Designing a minibinder for a bacterial SGNH esterase

How does a binder grip a surface made largely of loops? The site on this bacterial SGNH hydrolase-type esterase domain-containing protein mixes alanines, prolines and a glycine with a few larger nonpolar, polar and charged side chains. A binder must fit these contours while compensating any polar groups it takes out of water.

Target sequence: MFVPFQAKAEEKTQARHRTRRAYGEDRPRFNILPVLTLLCSFFCTPAWTASDQPRILALGDSLTAGYGLSQSEAFPAQLTRKLQDAKVTVNIVNAGVSGDTTSGALQRLDWLMDGPYDLAIIELGANDALRAVDPALTKQNLDRIVTKLKALGIPILLAGMKAPRNLGPNYALRFDRIFPDLAQKHSVHFYPFFLDGIAAKPAFNQADGMHPNAKGVAIIAERMVPFIINALGKEPQ

Starting design, a 69-residue minibinder: MVEELLLKLAEKIENGDLGEEAEEIIEKLAEYFAEQGMSFPEAFKKIREVMKKEGDEEMAWKIFEELFF

A model of the two together, with the target as the first chain:
């Protein structure tokens, strides 16, 4: 049974309530010392410590890196702002590499483990499909990425991808199934299609037809907000 | 040849006629772009060039969607 949300959220919630009382932990049982300890705790526990802001790894390709966009227009930066509008302050590490396949991302994964992460967003597979990589290999690579992140205790949001139709219906079926199958196998959070709402629309894509423009990225980020909030344990179910 | 196929597909899309004839045109266009070794941006650029000459750049995006999405 998988019960991640309530335990994580309740620990942080209980900490805020108990921090007001319990951080008198320096334990001399003195009429003035508890009061001074509480006041010192209020001055010494800034709301902006790294432990109070979830740290998110955005592991992906050009769609994460922000190809053709300024850094402030890229998906990680826009998602940060959309989450802040929803009163959720996070730190998102942009680990996007343009052109990256699932094989490439797997090779660099250990180097990205430079500290604790509270969530990993996996946005990969488009370049595998563009190169007609065997979907079985793509699935195997993503399975290894998910397995490594889970072994480190990092919650995962897997973003789904769809293969281009020109590769034929058999390839597309095999590729498209990778993402829901892995999400179910590993019991991870799942966003069904990263480009949902923007694919093939001129208002939301750059001139190459493949990469979102700033407006397209804004739509993607907005659609992903409730999934990120759920993955961080803000929703009970 | 490719231009004629693109114009025929555009007509099918405008008329909402996406049956067997449209599917055959889609397959021929996909084969053409594959034989030319065109990436998606290169194929889309060609589609846009043809549709721009016809004064219908929005149709280029619809064709691109049918071929690749």
């Amino acid at each position: 049974m998988f019960v991640p949300f309530q335990a994580k959220a309740e620990e942080k919630t209980q900490a805020r309530h108990r921090t007001r009382r319990a951080y008198g932990e320096d334990r001399p049982r003195f009429n003035i010392l508890p009061v001074l300890t509480l006041l010192c705790s209020f001055f010494c526990t800034p709301a902006w410590t790294a432990s109070d802001q979830p740290r998110i790894l955005a592991l992906g390709d050009s769609l994460t890196a922000g190809y053709g966009l300024s850094q402030s227009e890229a998906f990680p930066a826009q998602l940060t702002r959309k989450l802040q509008d929803a009163k959720v302050t996070v730190n998102i590490v942009n680990a996007g590499v343009s052109g990256d396949t699932t094989s490439g991302a797997l090779q660099r994964l250990d180097w990205l483990m430079d500290g604790p992460y509270d969530l990993a967003i996996i946005e990969l597979g488009a370049n595998d499909a563009l190169r007609a990589v065997d979907p079985a290999l793509t699935k195997q690579n993503l399975d290894r990425i998910v397995t490594k992140l889970k072994a480190l205790g990092i919650p995962i949001l897997l973003a789904g991808m769809k293969a281009p139709r020109n590769l034929g219906p058999n390839y597309a079926l095999r590729f498209d199934r990778i993402f829901p199958d892995l999400a179910q196998k590993h019991s991870v959070h799942f966003y069904p299609f990263f480009l949902d709402g923007i694919a093939a629309k001129p208002a939301f894509n750059q001139a190459d037809g493949m990469h979102p423009n700033a407006k397209g990225v804004a739509i993607i980020a907005e659609r992903m907000v409730p999934f990120i909030i759920n993955a961080l344990g803000k929703e009970p179910q | 040849m490719v231009e004629e196929l693109l114009l025929k597909l555009a007509e099918k899309i405008e008329n909402g006629d996406l049956g067997e004839e449209a599917e055959e045109i889609i397959e021929k266009l996909a084969e053409y772009f594959a034989e030319q070794g065109m990436s998606f941006p290169e194929a889309f650029k060609k589609i846009r060039e043809v549709m721009k000459k016809e004064g219908d750049e929005e149709m280029a995006w619809k064709i691109f969607e049918e071929l690749f999405f």

All structures here are modelled, and all effects on binding are computed from them rather than measured. Every mutation is in the binder, and each trial is compared with the current lead, initially the starting design.

Trial 1. W61, in binder helix 4, rests against target A200, K201, P202, N205 and G209. What does W61->I do?

Prediction: Binding weakens. No reliable pose emerges, but isoleucine is probably too small to span the loop that the indole ring covers.

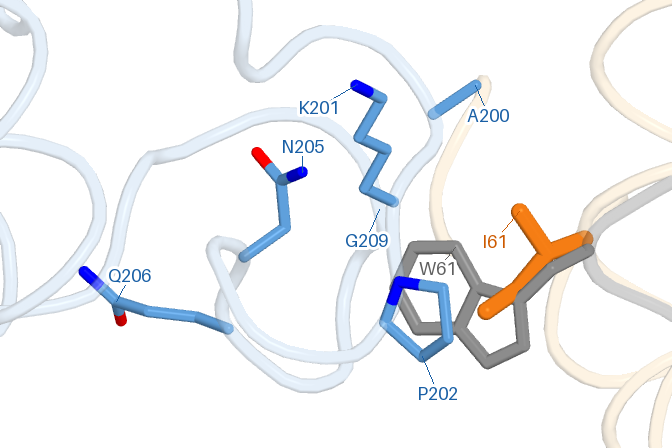
W61->I laid onto the earlier pose near target A200, K201, P202 and N205, with the old side chain gray, the new one orange and target residues blue. Only one of the repeated predictions is pictured each time, with dashes for its possible hydrogen bonds; only those that persist from model to model count as bonds in the text.

Trial 2. Binder W61 covers that same loop, and E66 makes a backbone hydrogen bond to target R165. What follows from W61->Y with E66->Y?

Prediction: The pair is expected to bind worse, and its placement is uncertain. A smaller ring may cover the loop less well, though either mutation could be responsible.

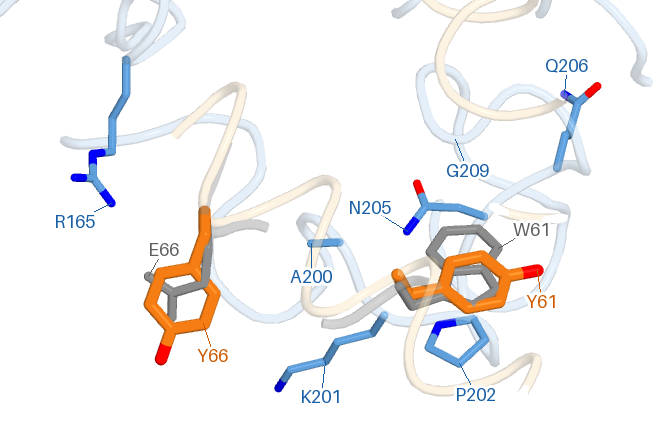
W61->Y and E66->Y laid onto the earlier pose, with target R165, A200, P202 and N205.

Trial 3. Binder E65, in helix 4, lies against target A200. How does E65->I fare?

Prediction: Computed affinity falls. Isoleucine might seem a natural partner for alanine, and without a dependable pose the contacts do not explain the loss.

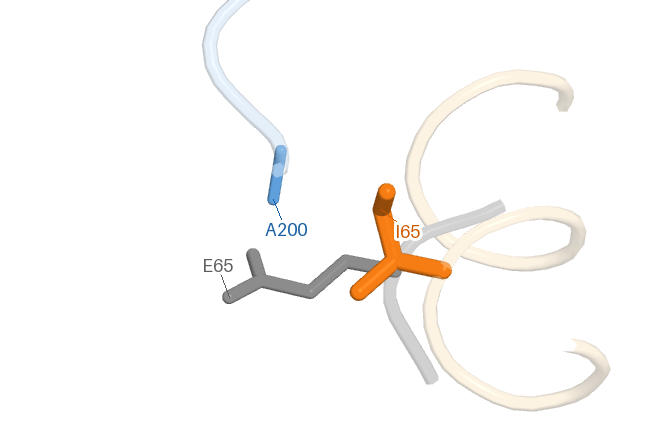
E65->I beside target A200.

Trial 4. F44, in binder helix 3, contacts target D208 and G209. What is the effect of F44->Y?

Prediction: The mutation is predicted to weaken binding, leaving no clear pose. The added hydroxyl may lack room or a hydrogen-bond partner against this loop.

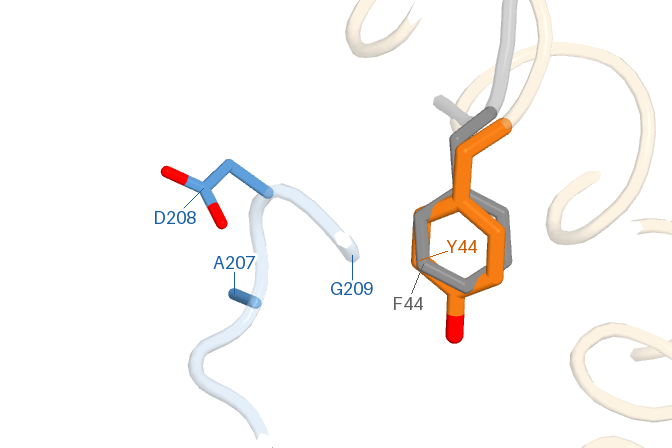
F44->Y with target A207, D208 and G209.

Trial 5. Binder F64, in helix 4, sits against target G209. What happens with F64->N?

Prediction: Modelled affinity rises, and this variant becomes the current lead. N64 hydrogen-bonds to the backbone of G209, which probably suits a polar partner because glycine leaves its backbone accessible. Elsewhere, binder F40 trades target P164 for G209, binder L67 gains a backbone hydrogen bond with target N166, and binder E66 loses its bond to target R165.

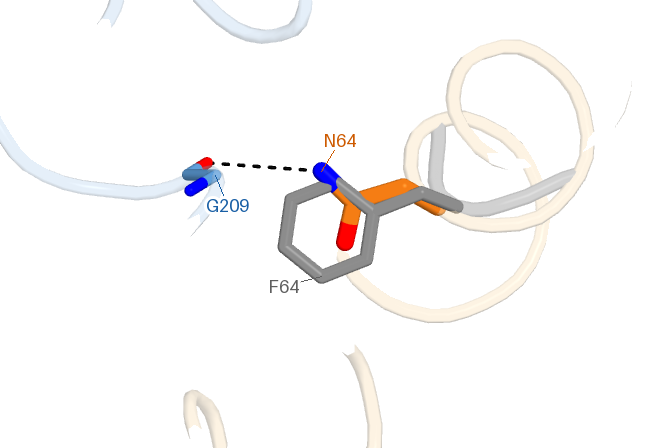
F64->N beside target G209.

Trial 6. Binder F44 now touches target A207, D208 and G209. What does F44->L do?

Prediction: Binding is expected to be far weaker, with no settled pose. Since tyrosine also loses ground, this spot seems to prefer a flat, wholly nonpolar ring.

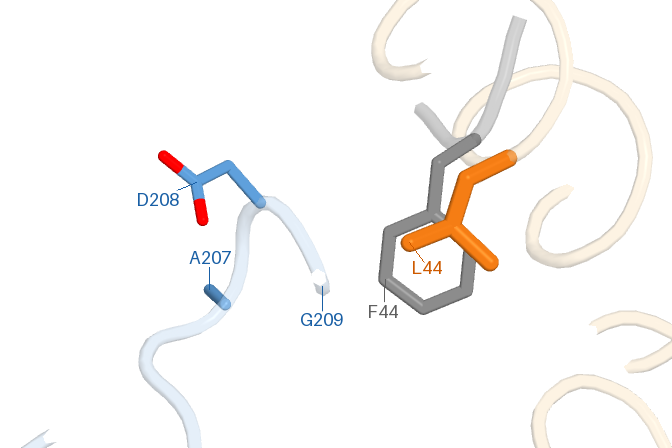
F44->L with target A207, D208 and G209.

Trial 7. Binder F68, ending helix 4, contacts target N166 and shares a backbone hydrogen bond with R165. The binder's terminal F69 covers target A199 and A200. How do F68->M and F69->N fare together?

Prediction: Computed affinity falls sharply, and the binder cannot be placed reliably. Losing both rings plausibly loosens this end of the chain, but their contributions cannot be separated.

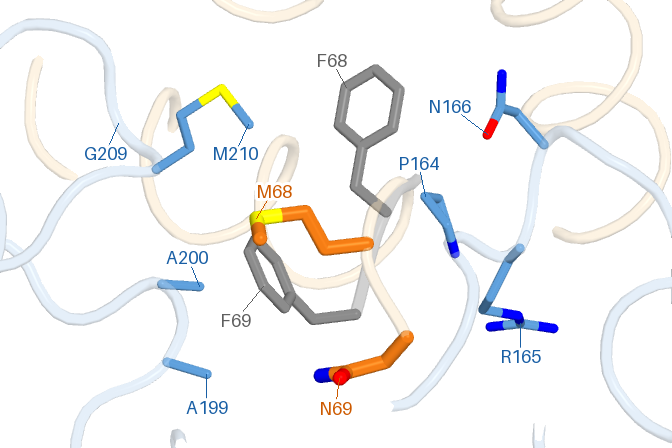
F68->M and F69->N with target R165, N166, A199 and A200.

Trial 8. R48, in binder helix 3, hydrogen-bonds to the backbone of target A207. What follows from R48->E?

Prediction: The variant is predicted to bind far worse and has no convincing pose. Glutamate cannot donate a hydrogen bond to a backbone carbonyl, and nearby target D208 may repel it.

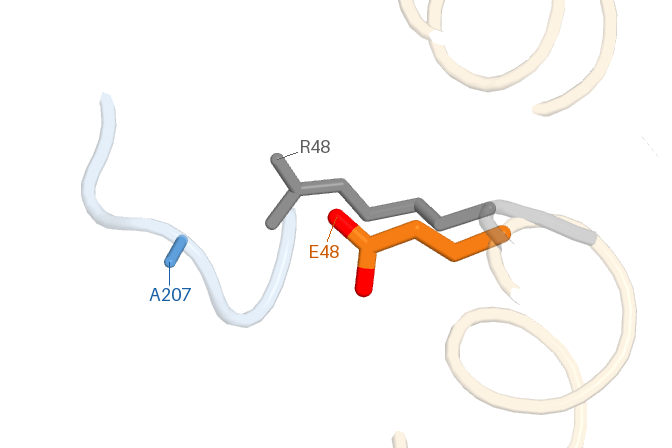
R48->E beside target A207.

Trial 9. A30, in binder helix 2, touches target N166. What is the effect of A30->W?

Prediction: The mutation is predicted to strengthen binding, so W30 joins N64 in the current lead. The larger side chain reaches target R165 as well as N166, probably adding useful packing. Target R165 also gains a salt bridge with binder E23 and recovers its bond with binder E66, while binder L67 loses its bond with N166.

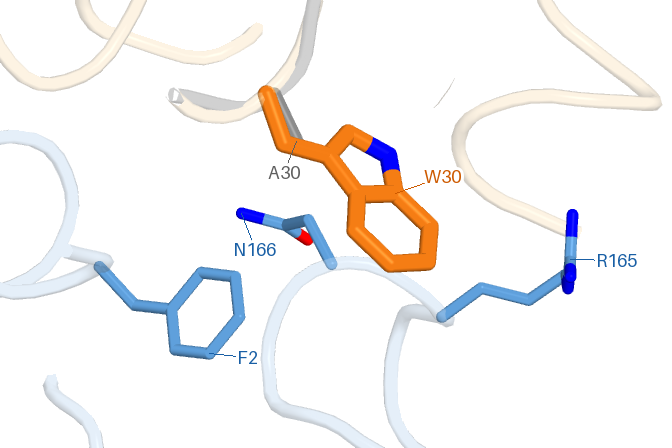
A30->W near target R165 and N166, with the old binder laid onto the new pose.

Trial 10. Binder F68 still contacts target N166 and bonds to the backbone of R165. What does F68->L do alone?

Prediction: Modelled affinity falls. L68 meets target P164 but gives up both earlier contacts. Binder L67 replaces E66 in bonding to target R165, and binder W30 and F69 reach target P164 and F193, respectively. These gains apparently do not make up for the ring's fit.

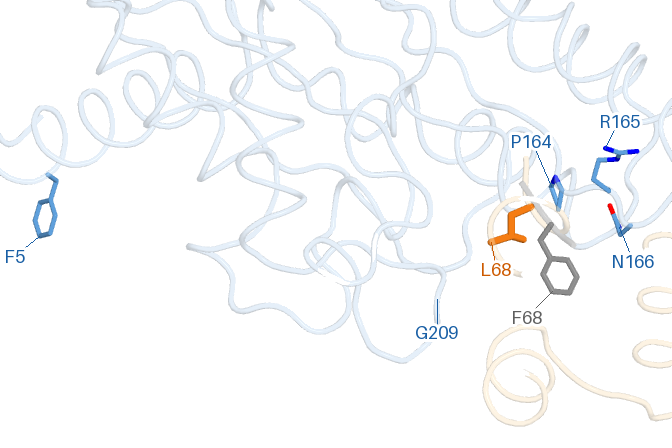
F68->L with target P164, R165 and N166.

Trial 11. Binder W30 lies against target R165 and N166, while binder N64 bonds to the backbone of target G209. What happens with W30->Y and N64->W?

Prediction: The pair is expected to bind better, and both enter the current lead. Y30 keeps only the N166 contact. W64 both hydrogen-bonds to G209 and presses against it, and binder F40 gains contacts with target L130 and P164. The indole may combine asparagine's donor with phenylalanine's surface, although neither mutation can be credited alone.

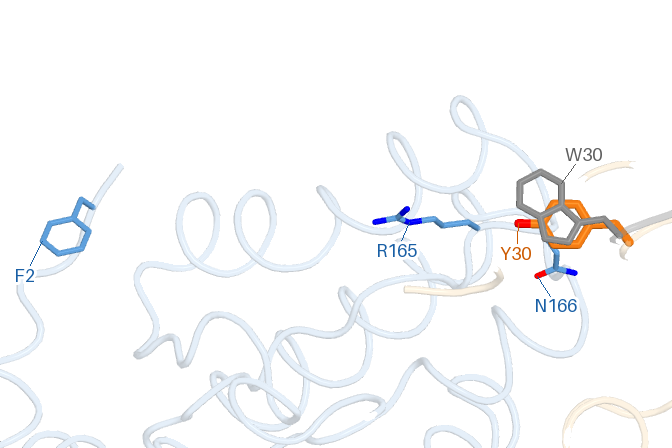
W30->Y with target R165 and N166.

Trial 12. Binder W64 covers target G209 and bonds to its backbone. How does W64->K fare?

Prediction: Computed affinity drops steeply, and no trustworthy pose remains. Lysine can also donate hydrogen bonds, but its flexibility and the cost of burying a charge may outweigh that ability.

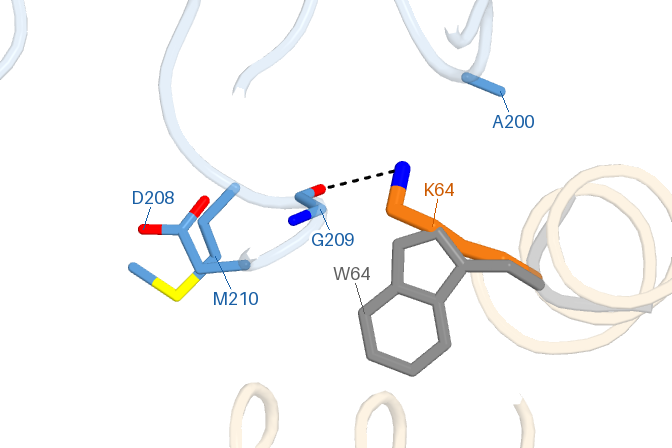
W64->K with target A200, D208, G209 and M210.

Trial 13. Binder W61 still spans target A200, K201, P202, N205 and G209. What follows from W61->V?

Prediction: The variant is predicted to bind much worse, with its position unresolved. As with isoleucine, a small branched side chain probably cannot replace the broad ring.

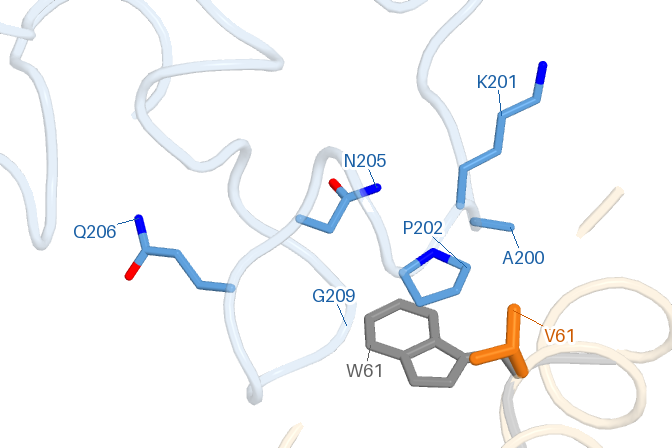
W61->V laid onto the earlier pose near target A200, K201, P202 and N205.

Trial 14. Binder R48 touches target A207 and bonds to its backbone. What does R48->F do?

Prediction: Modelled binding weakens. F48 makes no lasting contact with the target. Like glutamate, phenylalanine lacks a side-chain donor, which suggests that arginine's hydrogen bond matters.

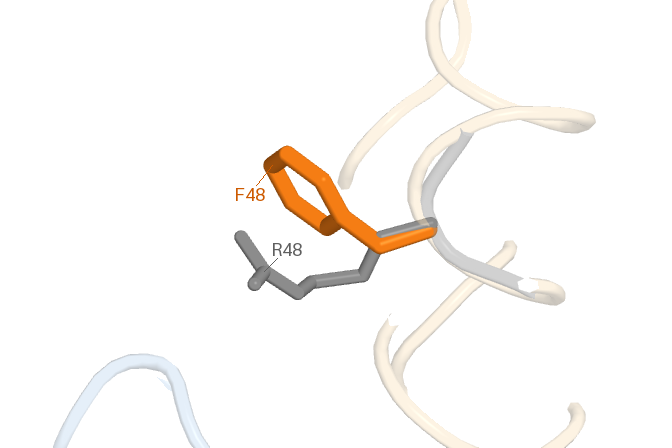
R48->F, with the old binder laid onto the new pose.

Trial 15. L67, in binder helix 4, only grazes target R165 and N166. What is the effect of L67->D?

Prediction: Expected affinity falls greatly, and the pose becomes uncertain. Such light contacts do not explain the loss. Aspartate may instead destabilize the helix or the binder's own packing.

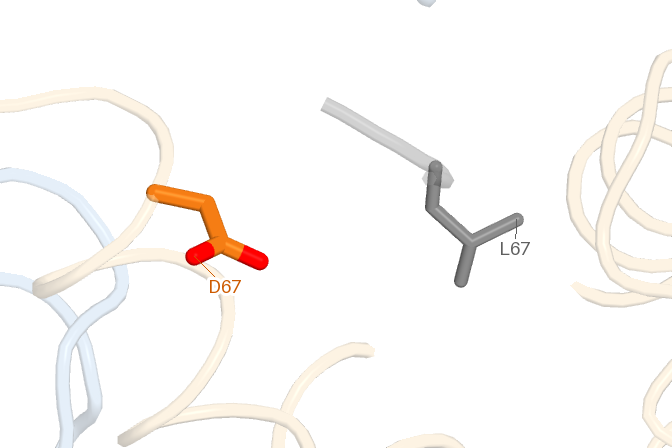
L67->D laid onto the earlier pose.

Trial 16. F40, in binder helix 3, nestles against target L130, P164 and M210, while binder L67 brushes target R165 and N166. How do F40->A and L67->Y fare?

Prediction: Together they are predicted to weaken binding. A40 scarcely reaches L130 and M210, whereas Y67 contacts N166 and forms backbone hydrogen bonds with it. Binder Y30 gains target L167, and binder F68 trades packing against target N166 for L130. The lost nonpolar contact at position 40 may outweigh these gains, though neither mutation is tested alone.

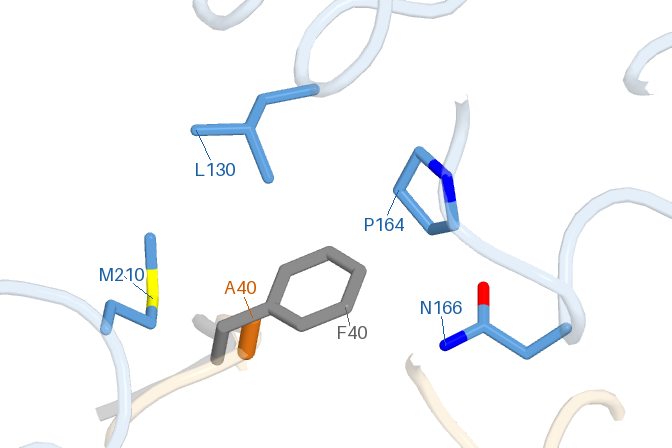
F40->A with target L130, P164 and M210.

The best design overall comes from trial 11. It differs from the start by A30->Y and F64->W, has a confidently modelled interface, and is predicted to bind far better.

Final sequence: MVEELLLKLAEKIENGDLGEEAEEIIEKLYEYFAEQGMSFPEAFKKIREVMKKEGDEEMAWKIWEELFF

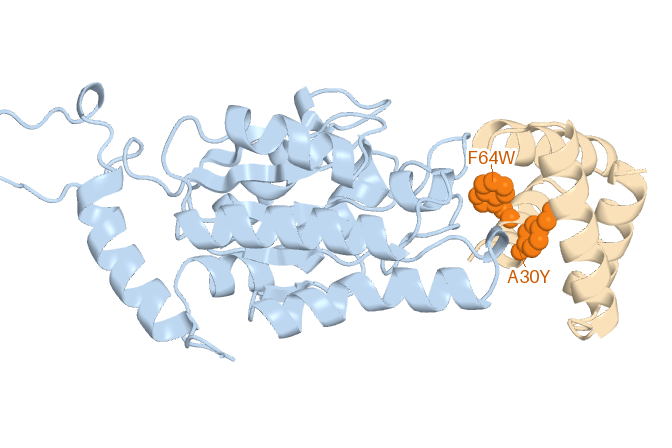
The whole final complex, with the target pale blue, the binder pale orange and side chains that differ from the start as orange spheres.

The predictions favor a binder that lays broad rings over the target's loops and hydrogen-bonds to its backbone. On the binder, that means tryptophan at 61 across the loop around target P202, phenylalanine at 44 against target A207 to G209, and arginine at 48 reaching target A207. Position 64 appears to suit a neutral donor facing target G209, and position 30 an aromatic ring beside target N166. Binder E65, L67 and F68 are best kept, as are probably F40 and F69, which change only in paired mutations. The predictions disfavor shrinking the rings at 44, 61 or 68, adding a hydroxyl at 44, removing the donor at 48, and placing lysine at 64 or aspartate at 67.